Researcher: The target is the ribosomal processing cysteine protease Prp, from the Terrabacteria group.

Target sequence: MTKAVFRKKEGLYINFEVNGHASYADSGNDIVCAGISTAVIMSINLLDKLIPDLFEVIQDDAVGYICLKNIEYSKMSTYDISIVTKIIDNLIETLESIQANYQNHLKVKIEN

Starting minibinder sequence: QSDSDDDEDVIVEALVKLVAGLLGDLSPEEVEIVKRLFRAYLERKDGNPPRAMAEAAAEIQDILVEALKKRLR

Structure prediction before any mutation:
Amino acid sequence: MTKAVFRKKEGLYINFEVNGHASYADSGNDIVCAGISTAVIMSINLLDKLIPDLFEVIQDDAVGYICLKNIEYSKMSTYDISIVTKIIDNLIETLESIQANYQNHLKVKIEN
Amino acid sequence: QSDSDDDEDVIVEALVKLVAGLLGDLSPEEVEIVKRLFRAYLERKDGNPPRAMAEAAAEIQDILVEALKKRLR
Repeated sequence: MTKAVFRKKEGLYINFEVNGHASYADSGNDIVCAGISTAVIMSINLLDKLIPDLFEVIQDDAVGYICLKNIEYSKMSTYDISIVTKIIDNLIETLESIQANYQNHLKVKIEN
Repeated sequence: QSDSDDDEDVIVEALVKLVAGLLGDLSPEEVEIVKRLFRAYLERKDGNPPRAMAEAAAEIQDILVEALKKRLR
């Protein structure tokens, strides 16, 4: 099971973590895992291109872990902050639509 | 055209939703192009992100970056 946890405080995302394998099928044939990974990595790469050097990414593919943290909001314009919020909200909605069809393989949680 | 095609459809629709949420409404033609791109990824034997998936994701991502940069101005 993949667990995706998004942490939010005062209307701003603090971090998110995606941990574990979906285990829908054998490694190399897991389309659910591939879809989750694609959505997460595209979102992180988009943030990296739009607000480079303003957050950290920790990734450990051996255990199926990726984390985005330490978002430096104090260095961002209001518009940059709105873009970060839009990208992360959109990622959550995408993962929730995957979860709806694969509830035993993906759990999405938003913590305040 | 059984379980694997159904799973592919669910995942591709989710990934199209990701793109549409960032760019706004997509025309039916744009939706089909994005679907074909993600399907090309997901139809390979190993299920891992192959070079073809990485290349198509990178191309879509360039489009997303350009659209969002215009909105940042």

Modeller: All the structures and binding effects we discuss are computed predictions, not measurements.

Researcher: The first mutant changes the binder's V to I at position 10 and K to R at position 69. What happens?

Modeller: Together the swaps are predicted to be tolerated, without a gain, so the starting sequence remains the working design. In the binder's first helix, isoleucine rests on target N101 and Y102 just as valine does. In its third helix, K69 only grazes target L50, while arginine hydrogen-bonds to the backbone of target K49, to no evident benefit.

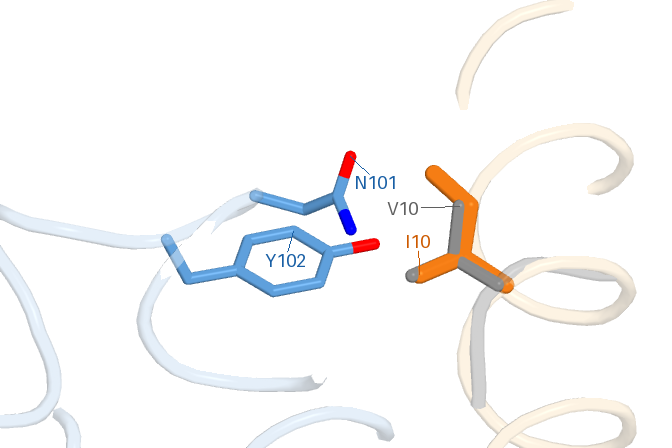
V to I at binder position 10 beside target N101 and Y102, with the old side chain gray, the new one orange and target residues blue. Each close-up shows one of several predicted models, with close polar atoms joined by dashes; a bond that most other predictions lack is treated as absent in the text.

Researcher: What about L to Y at position 15, L to R at position 22 and Q to F at position 61?

Modeller: That is expected to hurt badly. Binder L15 normally sits on target T38 and A39, L22 on target L46, I87 and N90, and Q61 on target N45. The mutant cannot be placed reliably, so I can only infer that bulk or charge disrupts this packing.

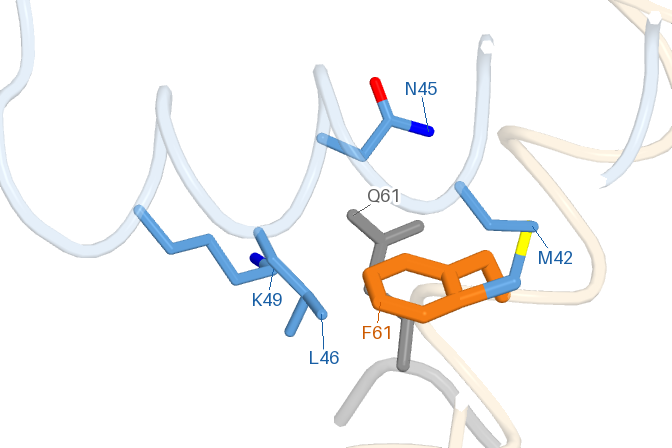
Q to F at binder position 61, with target M42, N45, L46 and K49.

Researcher: And K to H at position 17, G to M at position 21 and D to Y at position 62?

Modeller: These are predicted to impair binding. Position 17 stays marginal, and methionine reaches target N90 and E93, but tyrosine gives up the salt bridge from binder D62 to target K49. Binder L18's backbone hydrogen bond with target N90 also vanishes, as does binder D7's bond to target Y24. Those polar losses may outweigh the added packing.

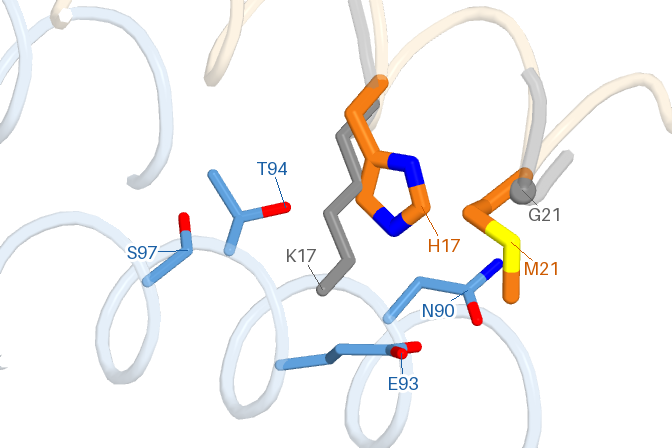
G to M at binder position 21 and K to H at position 17, with target N90, E93, T94 and S97.

Researcher: Suppose we take I to F at position 11, F to P at position 38 and L to N at position 68.

Modeller: The combination is predicted to be severely damaging. Binder I11 ordinarily nestles against target I31, V32 and I98, F38 against target M42, and L68 against target L46. No dependable complex emerges. Phenylalanine could crowd its site, proline could break the second helix, and asparagine is polar for a greasy surface, but I cannot separate these effects.

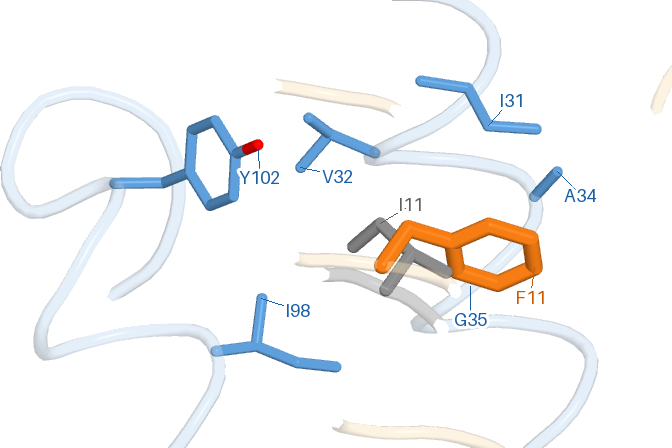
I to F at binder position 11, with target I31, V32, A34, G35, I98 and Y102.

Researcher: How about G to A at position 21 with L to F at position 72?

Modeller: The pair is expected to hurt. Phenylalanine, late in the third helix, meets target Y79 and I83 as leucine does. Alanine presses on target N90, which glycine only brushes, and binder L18 again loses its backbone bond there, so even a methyl group may be too much. Binder D62's salt bridge goes too.

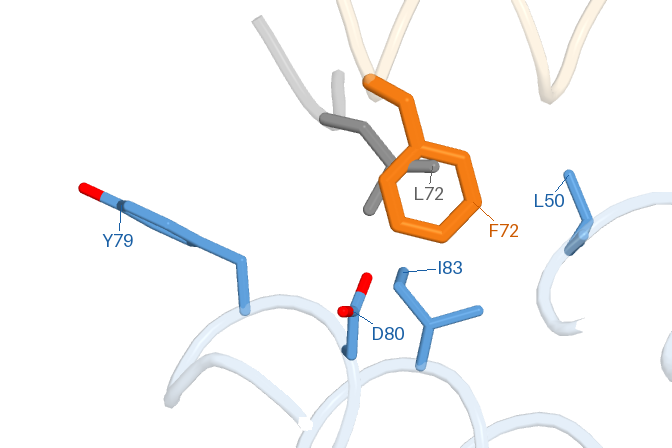
L to F at binder position 72, with target L50, Y79, D80 and I83.

Researcher: What comes of L to M at position 18, R to L at position 44 and R to H at position 71?

Modeller: Predicted binding is essentially unchanged. Methionine, similarly hydrophobic, keeps leucine's packing on target A39, M42 and T94 and the backbone bond with target N90, though it no longer leans on that residue. Positions 44 and 71 make no lasting target contact either way, and binder D7 lets go of target Y24.

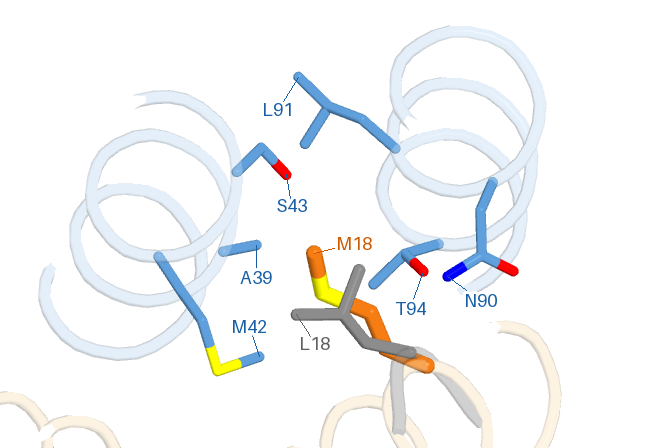
L to M at binder position 18, with target A39, M42, S43, N90, L91 and T94.

Researcher: And L to F at position 22, D to R at position 46 and Q to M at position 61?

Modeller: These are predicted to be tolerated, with no advantage. Phenylalanine retains leucine's contacts with target L46 and I87, and the binder's loop position 46 stays peripheral. Methionine exchanges glutamine's hydrogen bond to the backbone of target N45 for broader packing on target M42, N45 and L46, perhaps an even trade.

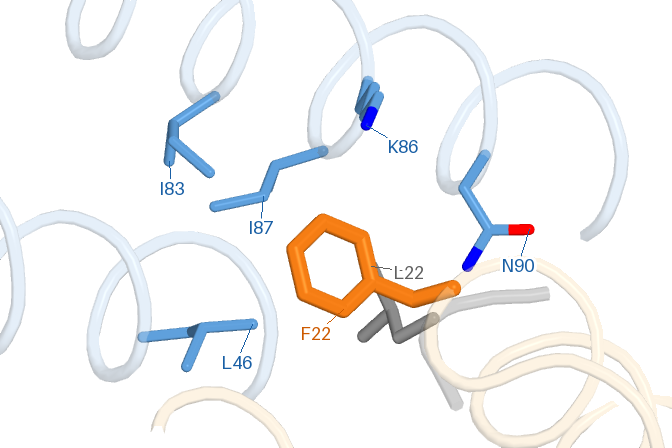
L to F at binder position 22, with target L46, I83, K86, I87 and N90.

Researcher: What of D to Y at position 7, A to Y at position 14 and V to M at position 65?

Modeller: They are predicted to impair binding greatly. In the working design, D7 hydrogen-bonds to target Y24 and Y102, A14 lies against target I98, and V65 against target K49. The mutant's placement is too uncertain to read, though a tyrosine may simply not fit where alanine sits.

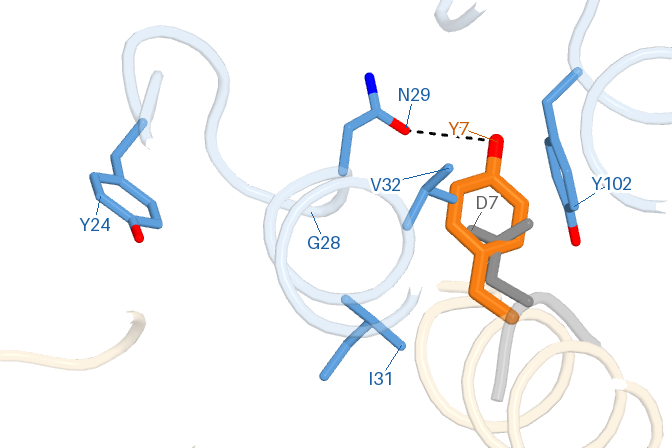
D to Y at binder position 7, with target Y24, G28, N29, I31, V32 and Y102.

Researcher: Take L to Y at position 42, D to L at position 46 and L to F at position 72.

Modeller: This set is predicted to be damaging. Tyrosine adds target A34 to leucine's contact with target I31, and binder position 46 remains at the fringe. Phenylalanine keeps target Y79 and I83, adding target K86 and a backbone bond with Y79. These extra contacts do not explain the decline.

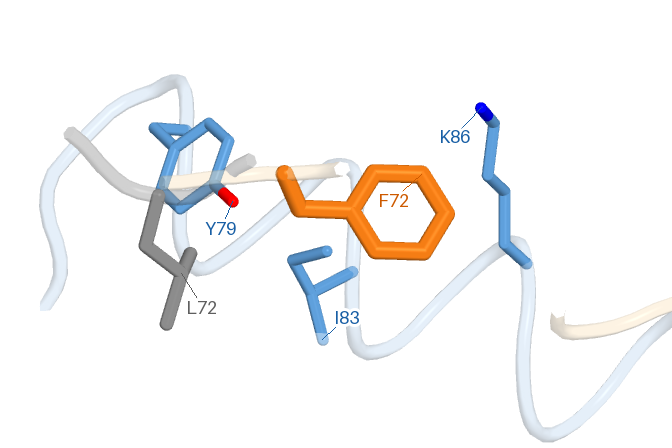
L to F at binder position 72, the old binder overlaid on the new pose, with target Y79, I83 and K86.

Researcher: How do N to S at position 48 and Q to L at position 61 fare?

Modeller: They are expected neither to help nor to hurt. Serine drops asparagine's faint contact with target G28. Leucine cannot make glutamine's hydrogen bond but lies on target N45, L46 and K49, so, as with methionine here, packing may compensate.

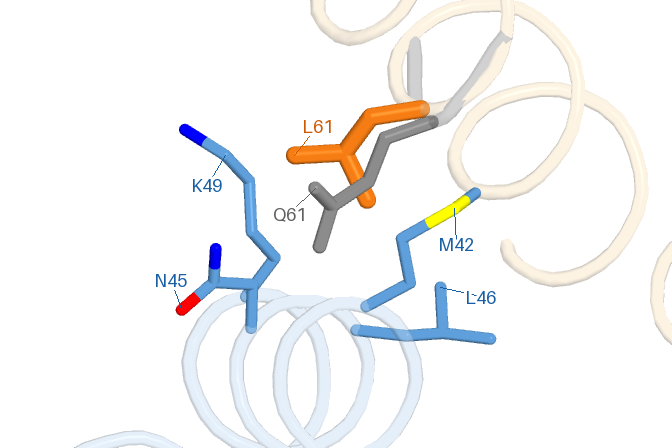
Q to L at binder position 61, with target M42, N45, L46 and K49.

Researcher: And K to R at position 17 with G to P at position 21?

Modeller: Binding is predicted to be impaired. Arginine skims the target much as lysine does. Proline, a poor fit within most helices, bears on target N90, while binder L18 loses its backbone bond there and forms one with target T94. That suggests a local shift of the first helix.

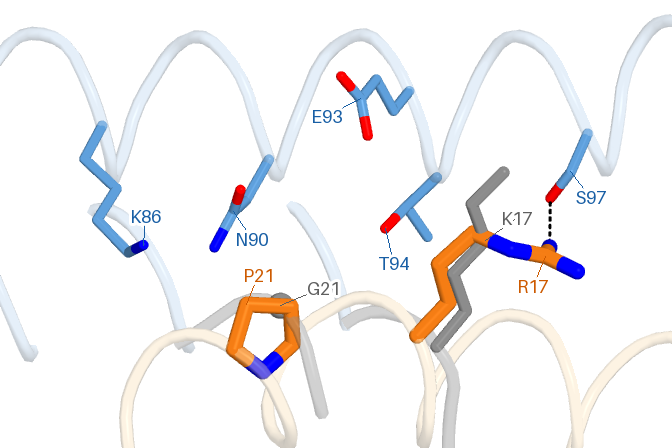
K to R at binder position 17 and G to P at position 21, with target K86, N90, E93, T94 and S97.

Researcher: What about G to M at position 21 with K to R at position 69?

Modeller: This is also expected to hurt. Arginine finds no stable partner, while methionine settles on target N90 and E93, and binder L18's bond with N90 is lost once more. Since the arginine appears in an earlier neutral mutant, methionine is the likelier cause. Glycine probably lets the helix approach closely enough for that bond.

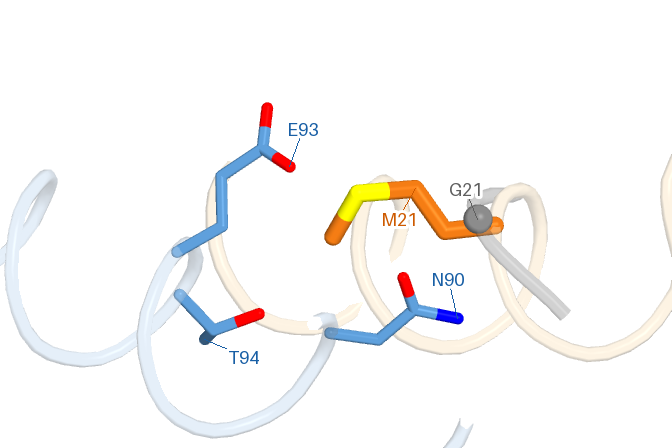
G to M at binder position 21, with target N90, E93 and T94.

Researcher: Consider Q to N at position 1, I to A at position 33 and Q to E at position 61.

Modeller: These are predicted to improve binding, and the mutant becomes the working design. Positions 1 and 33 have no regular target contact before or after. Where glutamine bonds to the backbone of target N45, glutamate hydrogen-bonds to N45, rests on target M42 and L46, and forms a salt bridge with target K49. That charge pairing plausibly drives the gain, although the swap is not isolated. Meanwhile binder D7 leaves target Y24, and binder F38 leaves target M42.

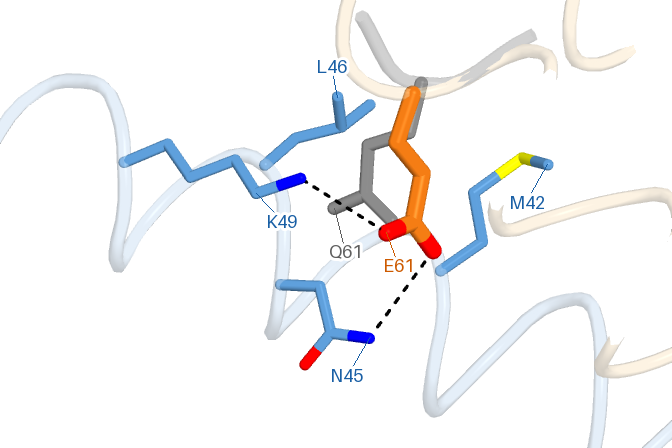
Q to E at binder position 61, with target M42, N45, L46 and K49.

Researcher: From there, what do E to R at position 8 and I to E at position 60 do?

Modeller: They are expected to hurt a great deal. Position 8 grazes target I31 either way, position 60 loses a slight touch on target M42, and binder A57 also parts from M42. Such small changes hardly explain the drop, though a charge replacing isoleucine might unsettle the binder's own fold.

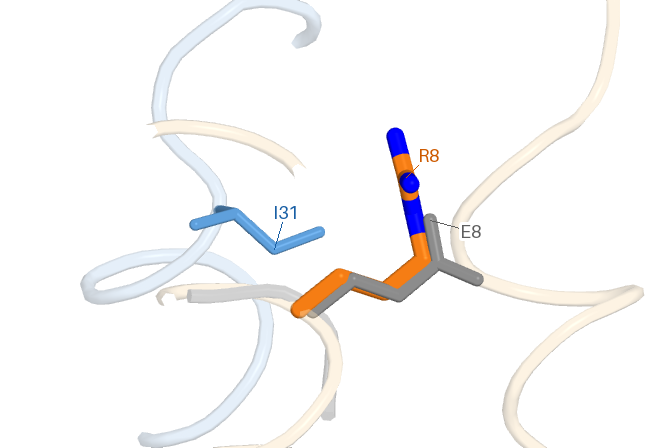
E to R at binder position 8, with target I31.

Researcher: And V to S at position 10, I to T at position 11 and A to M at position 54?

Modeller: The predicted damage is severe. Serine keeps target Y102 but loses N101, and threonine meets only target G35 in place of I31, V32 and I98. Methionine loses alanine's light touch on target T38, and binder M53 and A57 lose their packing. Smaller polar side chains probably cover this hydrophobic patch poorly, and new contacts elsewhere suggest the binder shifts.

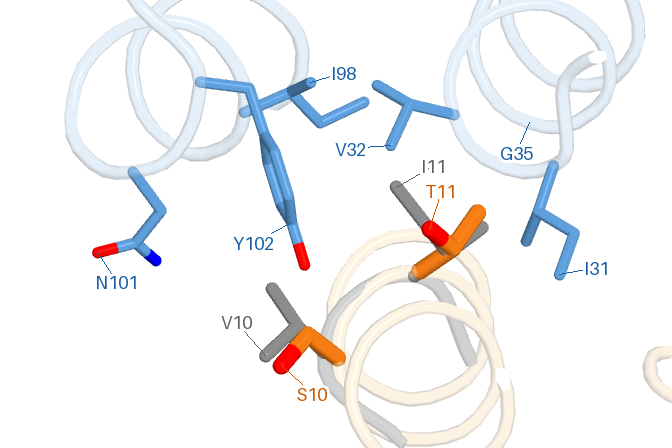
I to T at binder position 11 and V to S at position 10, with target I31, V32, G35, I98, N101 and Y102.

Researcher: How about V to K at position 10, R to A at position 36 and M to L at position 53?

Modeller: This set is predicted to be advantageous and joins the working design. Lysine preserves valine's contacts with target N101 and Y102, presumably through its long carbon chain. Leucine covers target I31, A34 and T38 as methionine does, and position 36 stays off the interface. Binder E8 takes over from binder L42 on target I31, but the contacts give no clear reason for the gain.

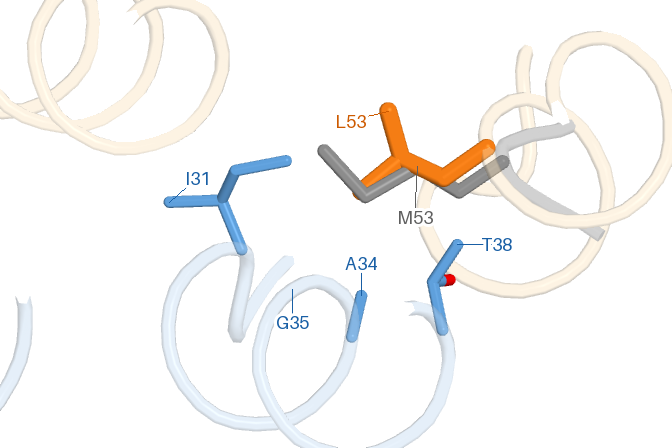
M to L at binder position 53, with target I31, A34, G35 and T38.

Researcher: What happens with L to I at position 64 and L to F at position 72?

Modeller: The pair is expected to help, and both swaps are kept. Isoleucine stays on target L46. Position 72 moves from target Y79 and I83 to S82, I83 and K86, while binder L42 regains target I31 and binder L18 leaves target M42. The same phenylalanine appears in mutants predicted to bind worse, so any benefit from it may depend on the surrounding sequence.

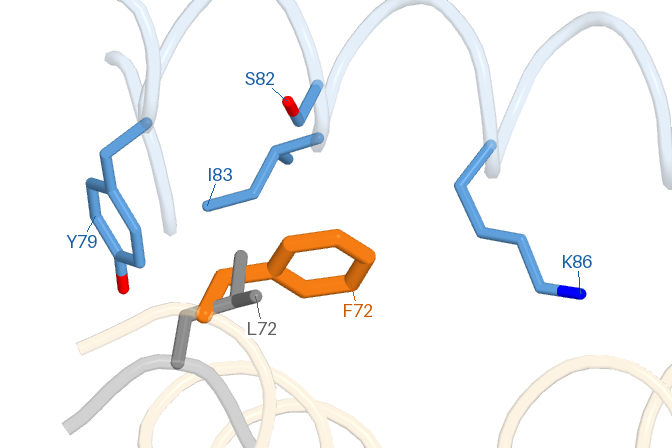
L to F at binder position 72, with target Y79, S82, I83 and K86.

Researcher: Which design is best overall?

Modeller: That last working design, which has a confidently modelled interface and is predicted to bind far better than the start. It carries N1, K10, A33, A36, L53, E61, I64 and F72.

Final sequence: NSDSDDDEDKIVEALVKLVAGLLGDLSPEEVEAVKALFRAYLERKDGNPPRALAEAAAEIEDIIVEALKKRFR

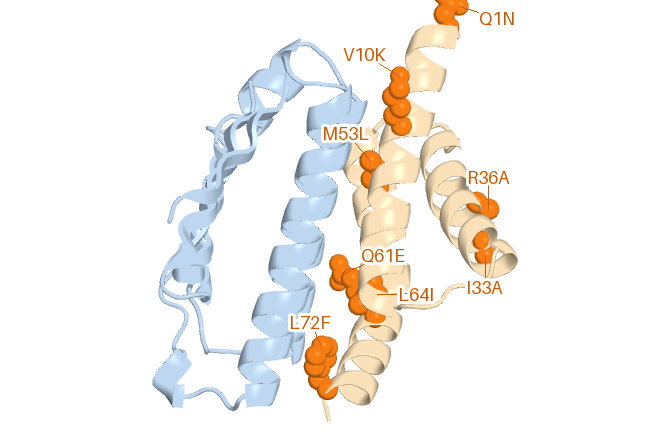
The final complex, with the target pale blue, the binder pale orange and side chains that differ from the start as orange spheres.

Researcher: So what does this target want from a binder?

Modeller: The predictions favor a hydrophobic face built mainly from the first and third helices. In the first, binder I11 covers target I31, V32 and I98, a small A14 fits against target I98, and binder L15, L18 and L22 continue the strip. Position 10 accepts valine, isoleucine or lysine, while position 21 appears to need glycine.

In the third helix, they favor nonpolar side chains at binder positions 53, 57, 64, 65, 68 and 72, with acidic E61 and D62 paired with target K49. They argue against replacing G21, making position 11 small and polar, or losing the acid at 62. Less certainly, since these swaps come in groups, they disfavor aromatics at binder positions 11, 14 and 15, charges at 22 and 60, and proline within a helix.